The target is a bacterial addiction module killer protein, the toxin half of a toxin-antitoxin pair. Its binding site is largely helical and rich in positively charged side chains, with two phenylalanines among them.

Target sequence: MEISFEKDYLRELFYEGKTSDRHHRYQPEIVKRYIRVINILESVEKPVDLFRFRSLHYEKLIGDKVGLESVRVNKQYRVEFKSQPSGEITICRIIDLSNHYK

Starting minibinder, 91 residues: GEEEEEAYEEFVKEAFAVIGDLLEEHGLNADELVEALVDGKASIEEYELLPSLLEEGKSRSKDPEDAAILDAAQEEFAAQKEDKAEEEEEQ

Backbone model:
């Protein structure tokens, strides 16, 4: 899918492996897993293709987060995103790297 | 659901088709191993063996598409292994 980042820290983590945003400091292992997850999102054509990767636990969120989608980074973190078909491509807008337990 | 399980099963079968000869060399039945992975019943020994088989398959592969399939599978099984280890620590 075509990746876009809603927030600067999400883009910085992906392209630079770090961010200057002190509110989004993650252990290096988490950053590596985040990058892997974004690479998978970029490689697939549609959200349903994410089911090939069982470790991602792809789901559409409900309740207060209805309209968002998520994939697992580890036991603590998920990537939240919105996918939208746009003609022949699907745009995947990365919303947040959220703490699953908080 | 059934579509989720089928998608994962197809992914695993695709990777095991590339390393079919390596699986036979180690006395592994591809269909049984696929079923064990899909059912979440694969042993720790199987999870420890798969990375080395996938790495050897990648090193023998002359087709970039096959190498990409094995690379994706290796990363996926590594992630699953870490998830299982984390779950066991919480118990």
């Amino acid at each position: 899918m075509e990746i876009s980042f809603e927030k600067d820290y999400l883009r910085e983590l992906f392209y630079e492996g770090k961010t200057s945003d002190r509110h989004h400091r993650y252990q290096p292992e988490i950053v590596k897993r985040y990058i892997r997850v974004i690479n998978i999102l970029e490689s697939v054509e549609k959200p349903v293709d994410l089911f090939r990767f069982r470790s991602l636990h792809y789901e559409k969120l409900i309740g207060d987060k209805v309209g968002l989608e998520s994939v697992r980074v580890n036991k603590q973190y998920r990537v939240e995103f919105k996918s939208q078909p746009s003609g022949e491509i699907t745009i995947c807008r990365i919303i947040d790297l959220s703490n699953h337990y908080k | 659901g059934e579509e989720e399980e089928e998608a994962y099963e197809e992914f695993v079968k695709e990777a095991f088709a590339v390393i079919g000869d390596l699986l036979e060399e180690h006395g592994l039945n591809a269909d049984e191993l696929v079923e064990a992975l899909v059912d979440g019943k694969a042993s720790i020994e199987e999870y420890e063996l798969l990375p080395s088989l996938l790495e050897e398959g990648k090193s023998r592969s002359k087709d970039p598409e096959d190498a990409a399939i094995l690379d994706a599978a290796q990363e996926e099984f590594a992630a699953q292994k870490e998830d299982k280890a984390e779950e066991e620590e919480e118990q």

The binder's helices 1 and 3 meet the target's F51 to R54 stretch, while helix 5 runs past target residues including R33, R36, S55, R72 and K75. Each design mutates the parent, the best binder so far, and is compared with it. All structures and outcomes here are computed predictions about the interface, not measurements.

## Design 1: E76I

What does E76I do in helix 5?

Prediction: Computed binding goes down sharply. The binder's E76 forms a salt bridge with target R36, rests against F53 and S55, and hydrogen bonds to S55 and the backbone of R54 and S55. Isoleucine cannot supply those polar bonds, which probably explains why no reliable complex emerges.

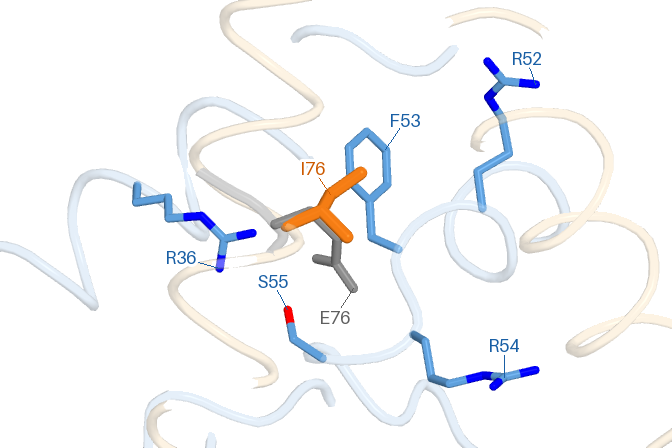
E76I overlaid on the parent's pose, with the old side chain gray, the new one orange, and target R36 and R52 to S55 blue. The close-ups each come from a single predicted structure, whose polar contacts are dashed; the text follows the consensus of the predictions, so the two can differ.

## Design 2: F11I+D83N

How does the binder take F11I+D83N?

Prediction: It is predicted to bind far worse. In the parent, F11 lies against target R52 and F53, and D83 pairs with target R72. The mutant's placement is uncertain, and losing either the aromatic ring or the charge could be responsible.

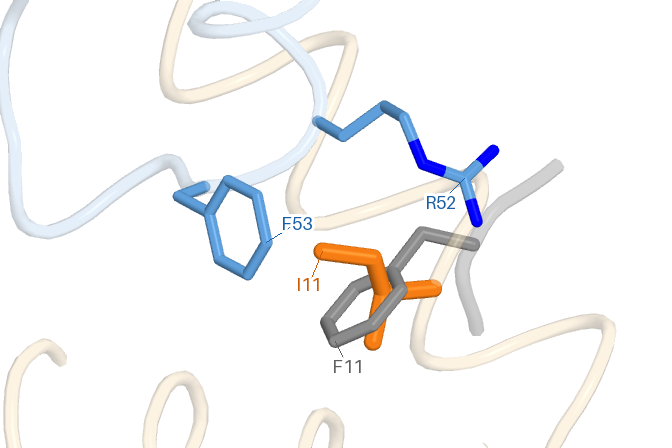
F11I on the parent's pose, beside target R52 and F53.

## Design 3: A7V

What happens when A7V enlarges a helix 1 side chain?

Prediction: The mutation is predicted to be deleterious. The binder's A7 nestles against target F51 and R52. Branched valine may crowd that spot, though the mutant cannot be positioned reliably enough to tell.

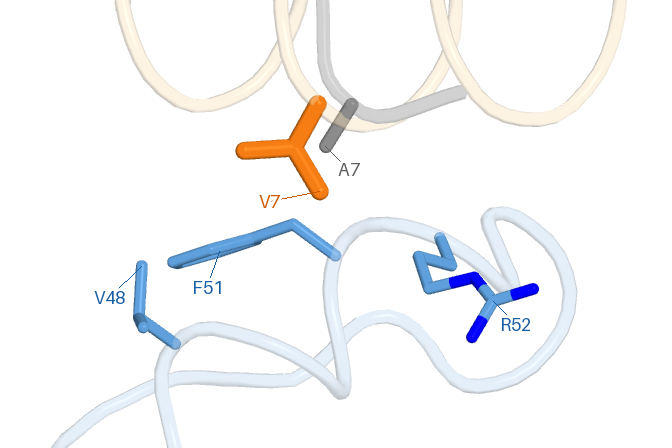
A7V with target V48, F51 and R52.

## Design 4: E4Y+E76A

What comes of replacing two glutamates with E4Y+E76A?

Prediction: A large predicted loss, with no dependable binding arrangement. The binder's E4 touches target F51 in the parent, and alanine removes E76's polar network. The latter seems the likelier cause given E76I, but tyrosine's share is unknown.

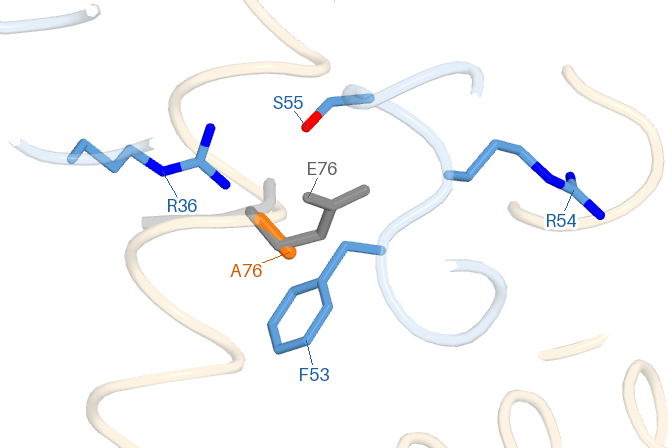
E76A on the parent's pose, near target R36, F53, R54 and S55.

## Design 5: E6K

Does reversing a charge with E6K matter?

Prediction: The change is predicted to be neutral. Neither glutamate nor lysine keeps up a contact with the target from this helix 1 position, which may be why the charge matters little. The parent stays.

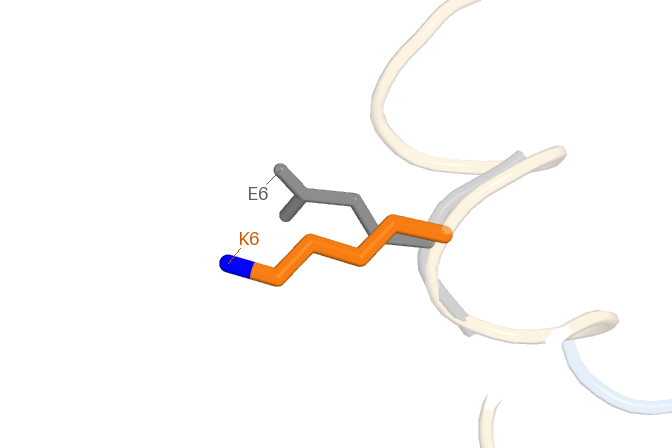
E6K, with no target residue close enough to draw.

## Design 6: V38F+E82F

How do two new phenylalanines, V38F+E82F, fare?

Prediction: They come out far behind in the prediction. The parent's V38 makes a backbone hydrogen bond to target R54, and its E82 pairs with target R33 near the like-charged E29. Extra bulk or the missing salt bridge might be the cost, but the new contacts are unresolved.

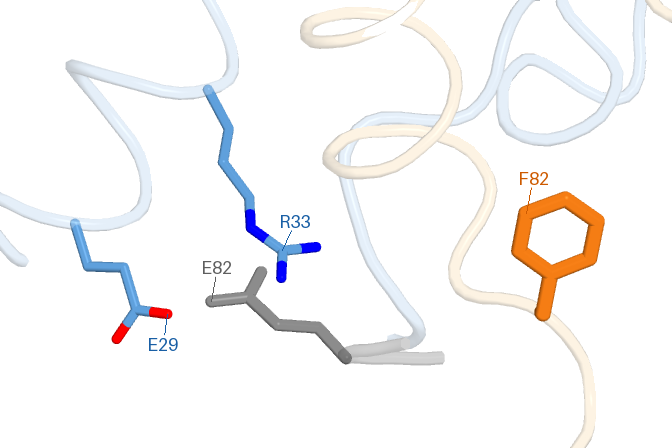
E82F on the parent's pose, with target E29 and R33.

## Design 7: A7G+Q80A

What if A7G+Q80A trims two side chains?

Prediction: Computed binding goes down, and the bound position becomes unclear. Glycine removes the methyl that meets target F51 and R52 and may loosen helix 1. The binder's Q80 only grazes target R54 and S55, though its loss could also contribute.

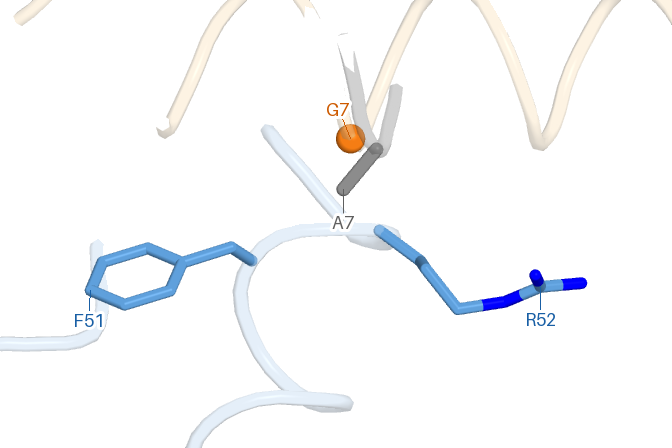
A7G beside target F51 and R52.

## Design 8: Y8K+E14W

Where does Y8K+E14W leave the binder?

Prediction: It is predicted to bind much worse, without a trustworthy pose. The parent's Y8 leans on target R54, and its E14 pairs with target R52. Placing lysine beside one arginine while taking an acid from the other plausibly suits this positive surface poorly.

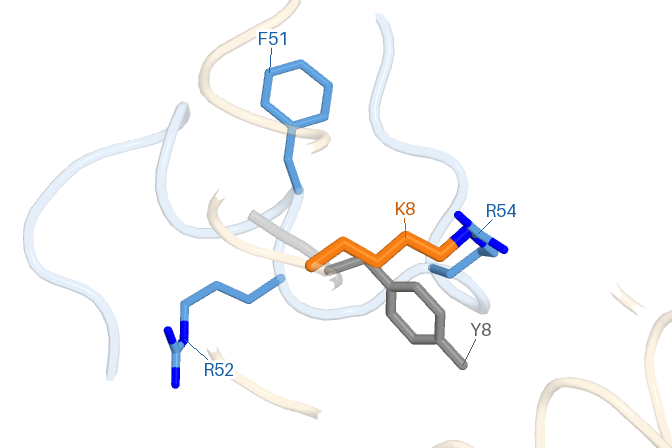
Y8K on the parent's pose, near target F51, R52 and R54.

## Design 9: E86A+E90I

What does E86A+E90I do near the binder's C terminus?

Prediction: The pair is predicted to be strongly deleterious. In the parent, E86 bridges to target R72 and touches K75, which also pairs with binder E90. Nonpolar replacements cannot form salt bridges, a likely reason the binder finds no clear position.

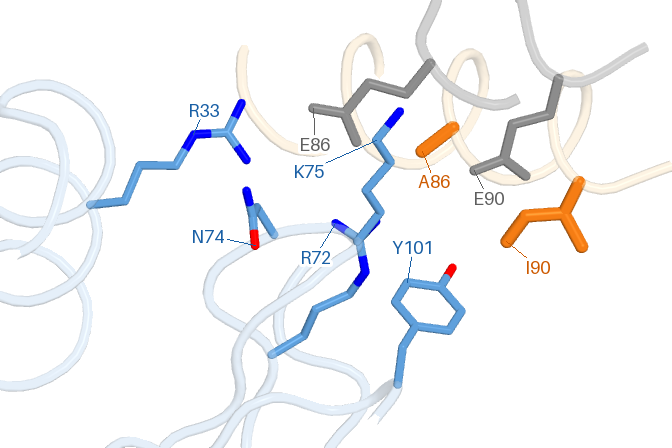
E86A+E90I on the parent's pose, with target residues including R72 and K75.

## Design 10: E10R+E82D

How does E10R+E82D compare with the parent?

Prediction: A predicted loss, with the docking left uncertain. The binder's E10 has no lasting target contact, while its E82 reaches target R33. Aspartate may fall short, or the added arginine may be repelled by the positive site.

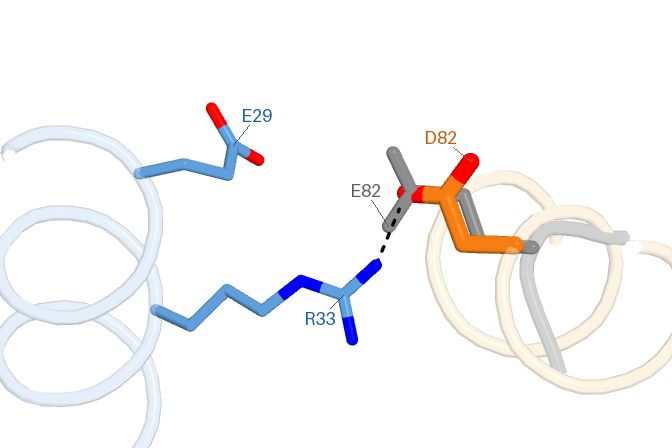
E82D beside target E29 and R33.

## Design 11: Y8Q+D83Y

What if Y8Q+D83Y removes one tyrosine and adds another?

Prediction: Computed binding is about unchanged. Binder Q8 still lies against target R54, now joined by binder Q80. At position 83, tyrosine trades the salt bridge with target R72 for packing against H57 and R72. The new packing may offset the lost charge. The starting design remains the parent.

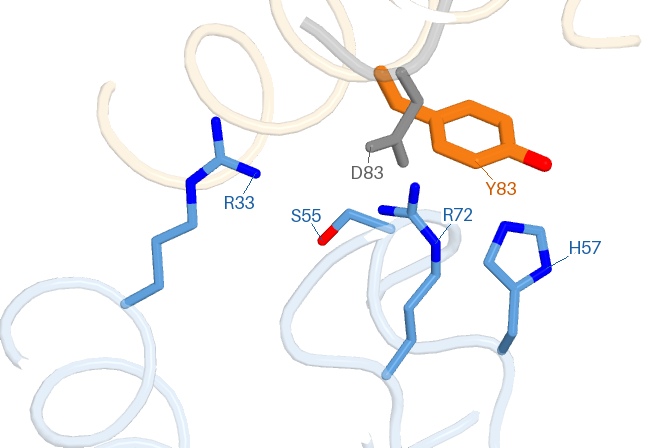
D83Y among target R33, S55, H57 and R72.

## Design 12: E48A+A79V

What follows from E48A+A79V, in helices 4 and 5?

Prediction: This design is predicted to bind better and becomes the parent. Binder A79 hardly reaches target R36 and S55, whereas valine packs against both, apparently filling spare room. Position 48 has no stable target contact either way, so valine is the likelier contributor, though it is not tested alone.

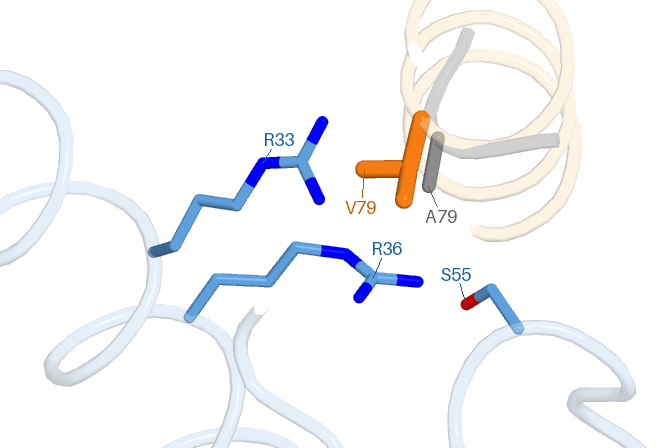
A79V with target R33, R36 and S55.

## Design 13: A48K+V79A

What does A48K+V79A do at the same positions?

Prediction: It comes out behind in the prediction. Binder position 48 stays off the interface, and alanine at 79 gives up valine's packing, merely brushing target R33, R36 and S55. That fits a role for valine's bulk, although lysine's charge could also matter.

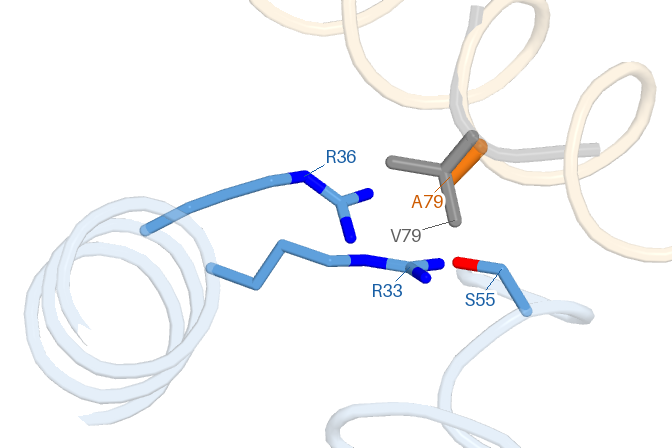
V79A with target R33, R36 and S55.

## Design 14: F11Y+E76N

How does F11Y+E76N turn out?

Prediction: Computed binding drops steeply, leaving no convincing complex. Tyrosine adds a hydroxyl where binder F11 meets target R52 and F53. Asparagine can hydrogen bond, but it is shorter than glutamate and has no charge to offer target R36. Either change could hurt.

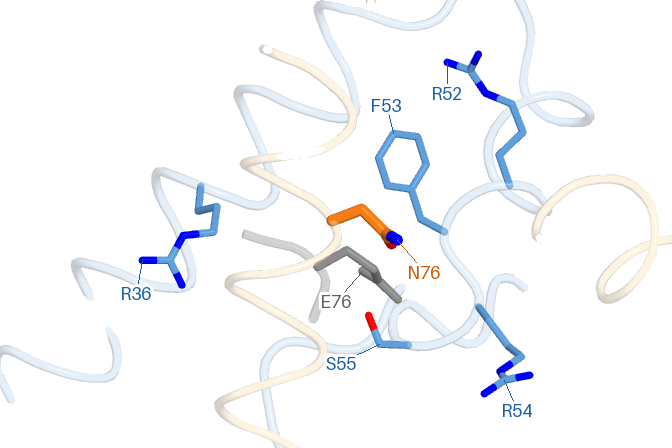
E76N near target R36 and R52 to S55.

## Design 15: E5R

What is the effect of E5R, a charge reversal in helix 1?

Prediction: A predicted gain, and the mutation is carried forward. Old and new side chains both only skim target R54. However, binder E3 now packs against target F51, and binder E4 gains a salt bridge with target R54. The benefit therefore looks indirect, perhaps from repositioning those neighbors.

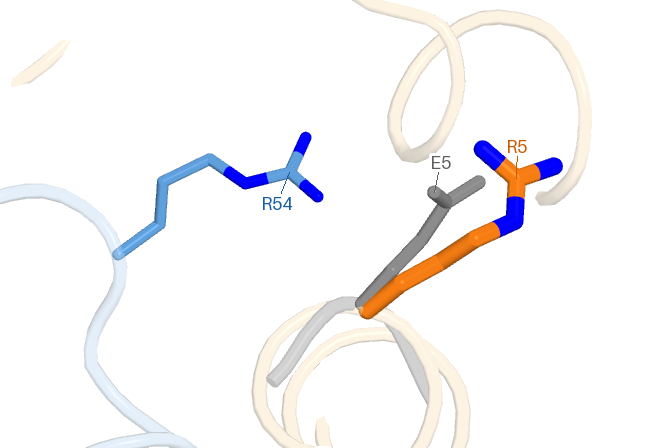
E5R beside target R54.

## Design 16: E24P+E89A

What about E24P+E89A, in helices 2 and 5?

Prediction: Computed binding goes up greatly, making this the parent. Neither position holds a target contact before or after, though binder E86 gains a salt bridge with target K75. Proline might alter the shape of helix 2, but the contacts do not explain so large a gain or separate the mutations.

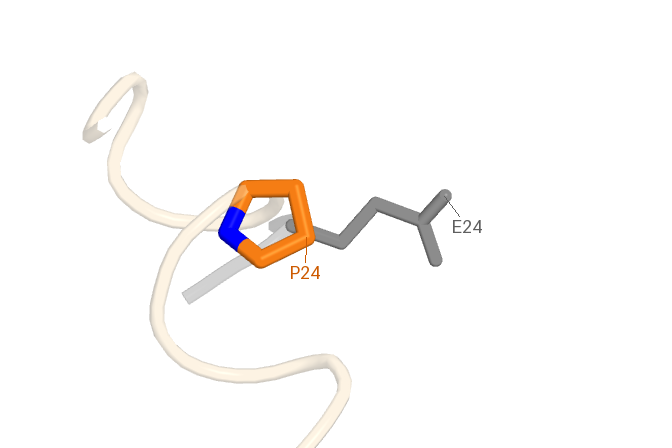
E24P, with no target residue near enough to show.

## Design 17: A7V+E76D

How does this parent respond to A7V+E76D?

Prediction: A large predicted loss. Binder V7 still touches target F51 and R52, and binder D76 keeps glutamate's polar bonds but stops packing against target S55. The binder's F11 also loses target F53. New contacts from binder Y8, E75 and Q80, to target R52, R36 and R54 respectively, apparently cannot compensate.

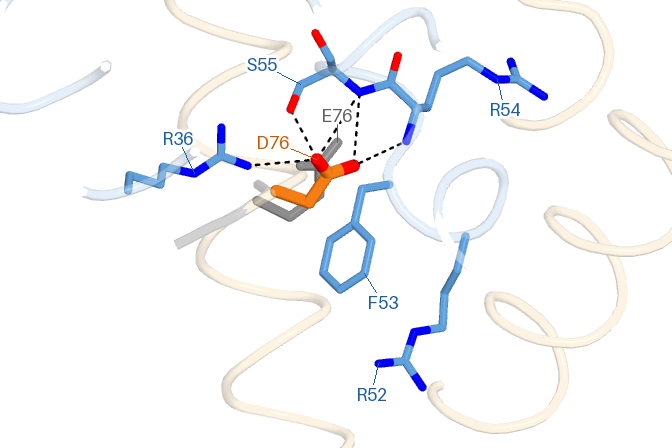
E76D with target R36 and R52 to S55.

## Design 18: S52K+E76D

What happens with S52K+E76D?

Prediction: The design is predicted to bind far worse. Binder position 52, in helix 4, has no persistent target contact with either side chain. D76 again keeps the polar bonds and loses packing against target S55, while binder E75 gains target R36 and binder Q80 gains target R54 and S55. Both aspartate designs suggest that glutamate's length matters, though neither isolates it.

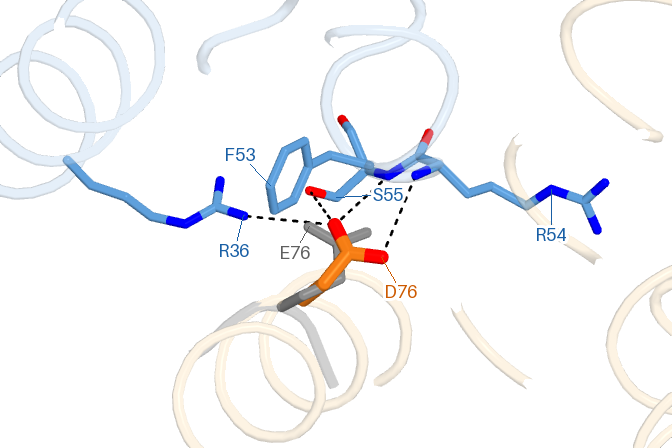
E76D with target R36, F53, R54 and S55.

## What the target wants

The best design is design 16, carrying E5R+E24P+E48A+A79V+E89A. It is predicted to bind far better than the start, with a confidently modelled interface.

Final sequence: GEEEREAYEEFVKEAFAVIGDLLPEHGLNADELVEALVDGKASIEEYALLPSLLEEGKSRSKDPEDAAILDAAQEEFAVQKEDKAEEEAEQ

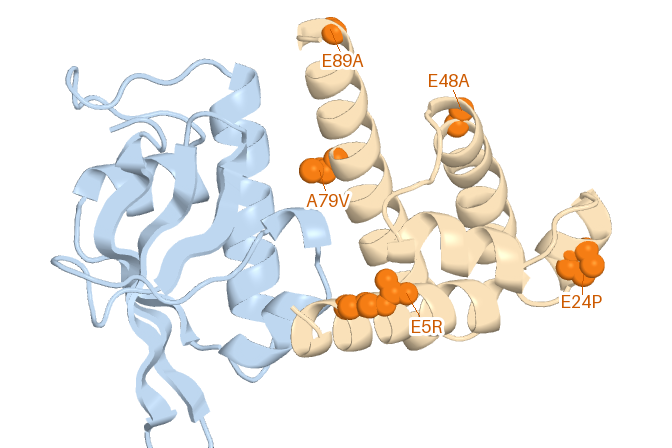
The final complex, with the target pale blue, the binder pale orange and side chains that differ from the start as orange spheres.

The predictions favor an acidic face on helix 5, anchored by glutamate at binder position 76, which pairs with target R36 and hydrogen bonds to the backbone of R54 and S55. Every design replacing it falls far behind. Valine at 79 appears to add useful packing, while binder E82, D83, E86 and E90 meet target R33, R72 and K75.

On helix 1, they favor a small alanine at 7 and keeping F11 and E14 against the target's F51 to F53 patch. Target R54 is held by binder E4 and Y8 and by backbone hydrogen bonds from binder L37 and V38. Positions 8 and 83 show some latitude, accepting glutamine and tyrosine together.

The predictions argue against enlarging position 7, shortening or neutralizing E76, and replacing salt-bridging glutamates with nonpolar residues. They do favor exploring beyond the direct contacts, where mutations can coincide with new salt bridges made by other residues.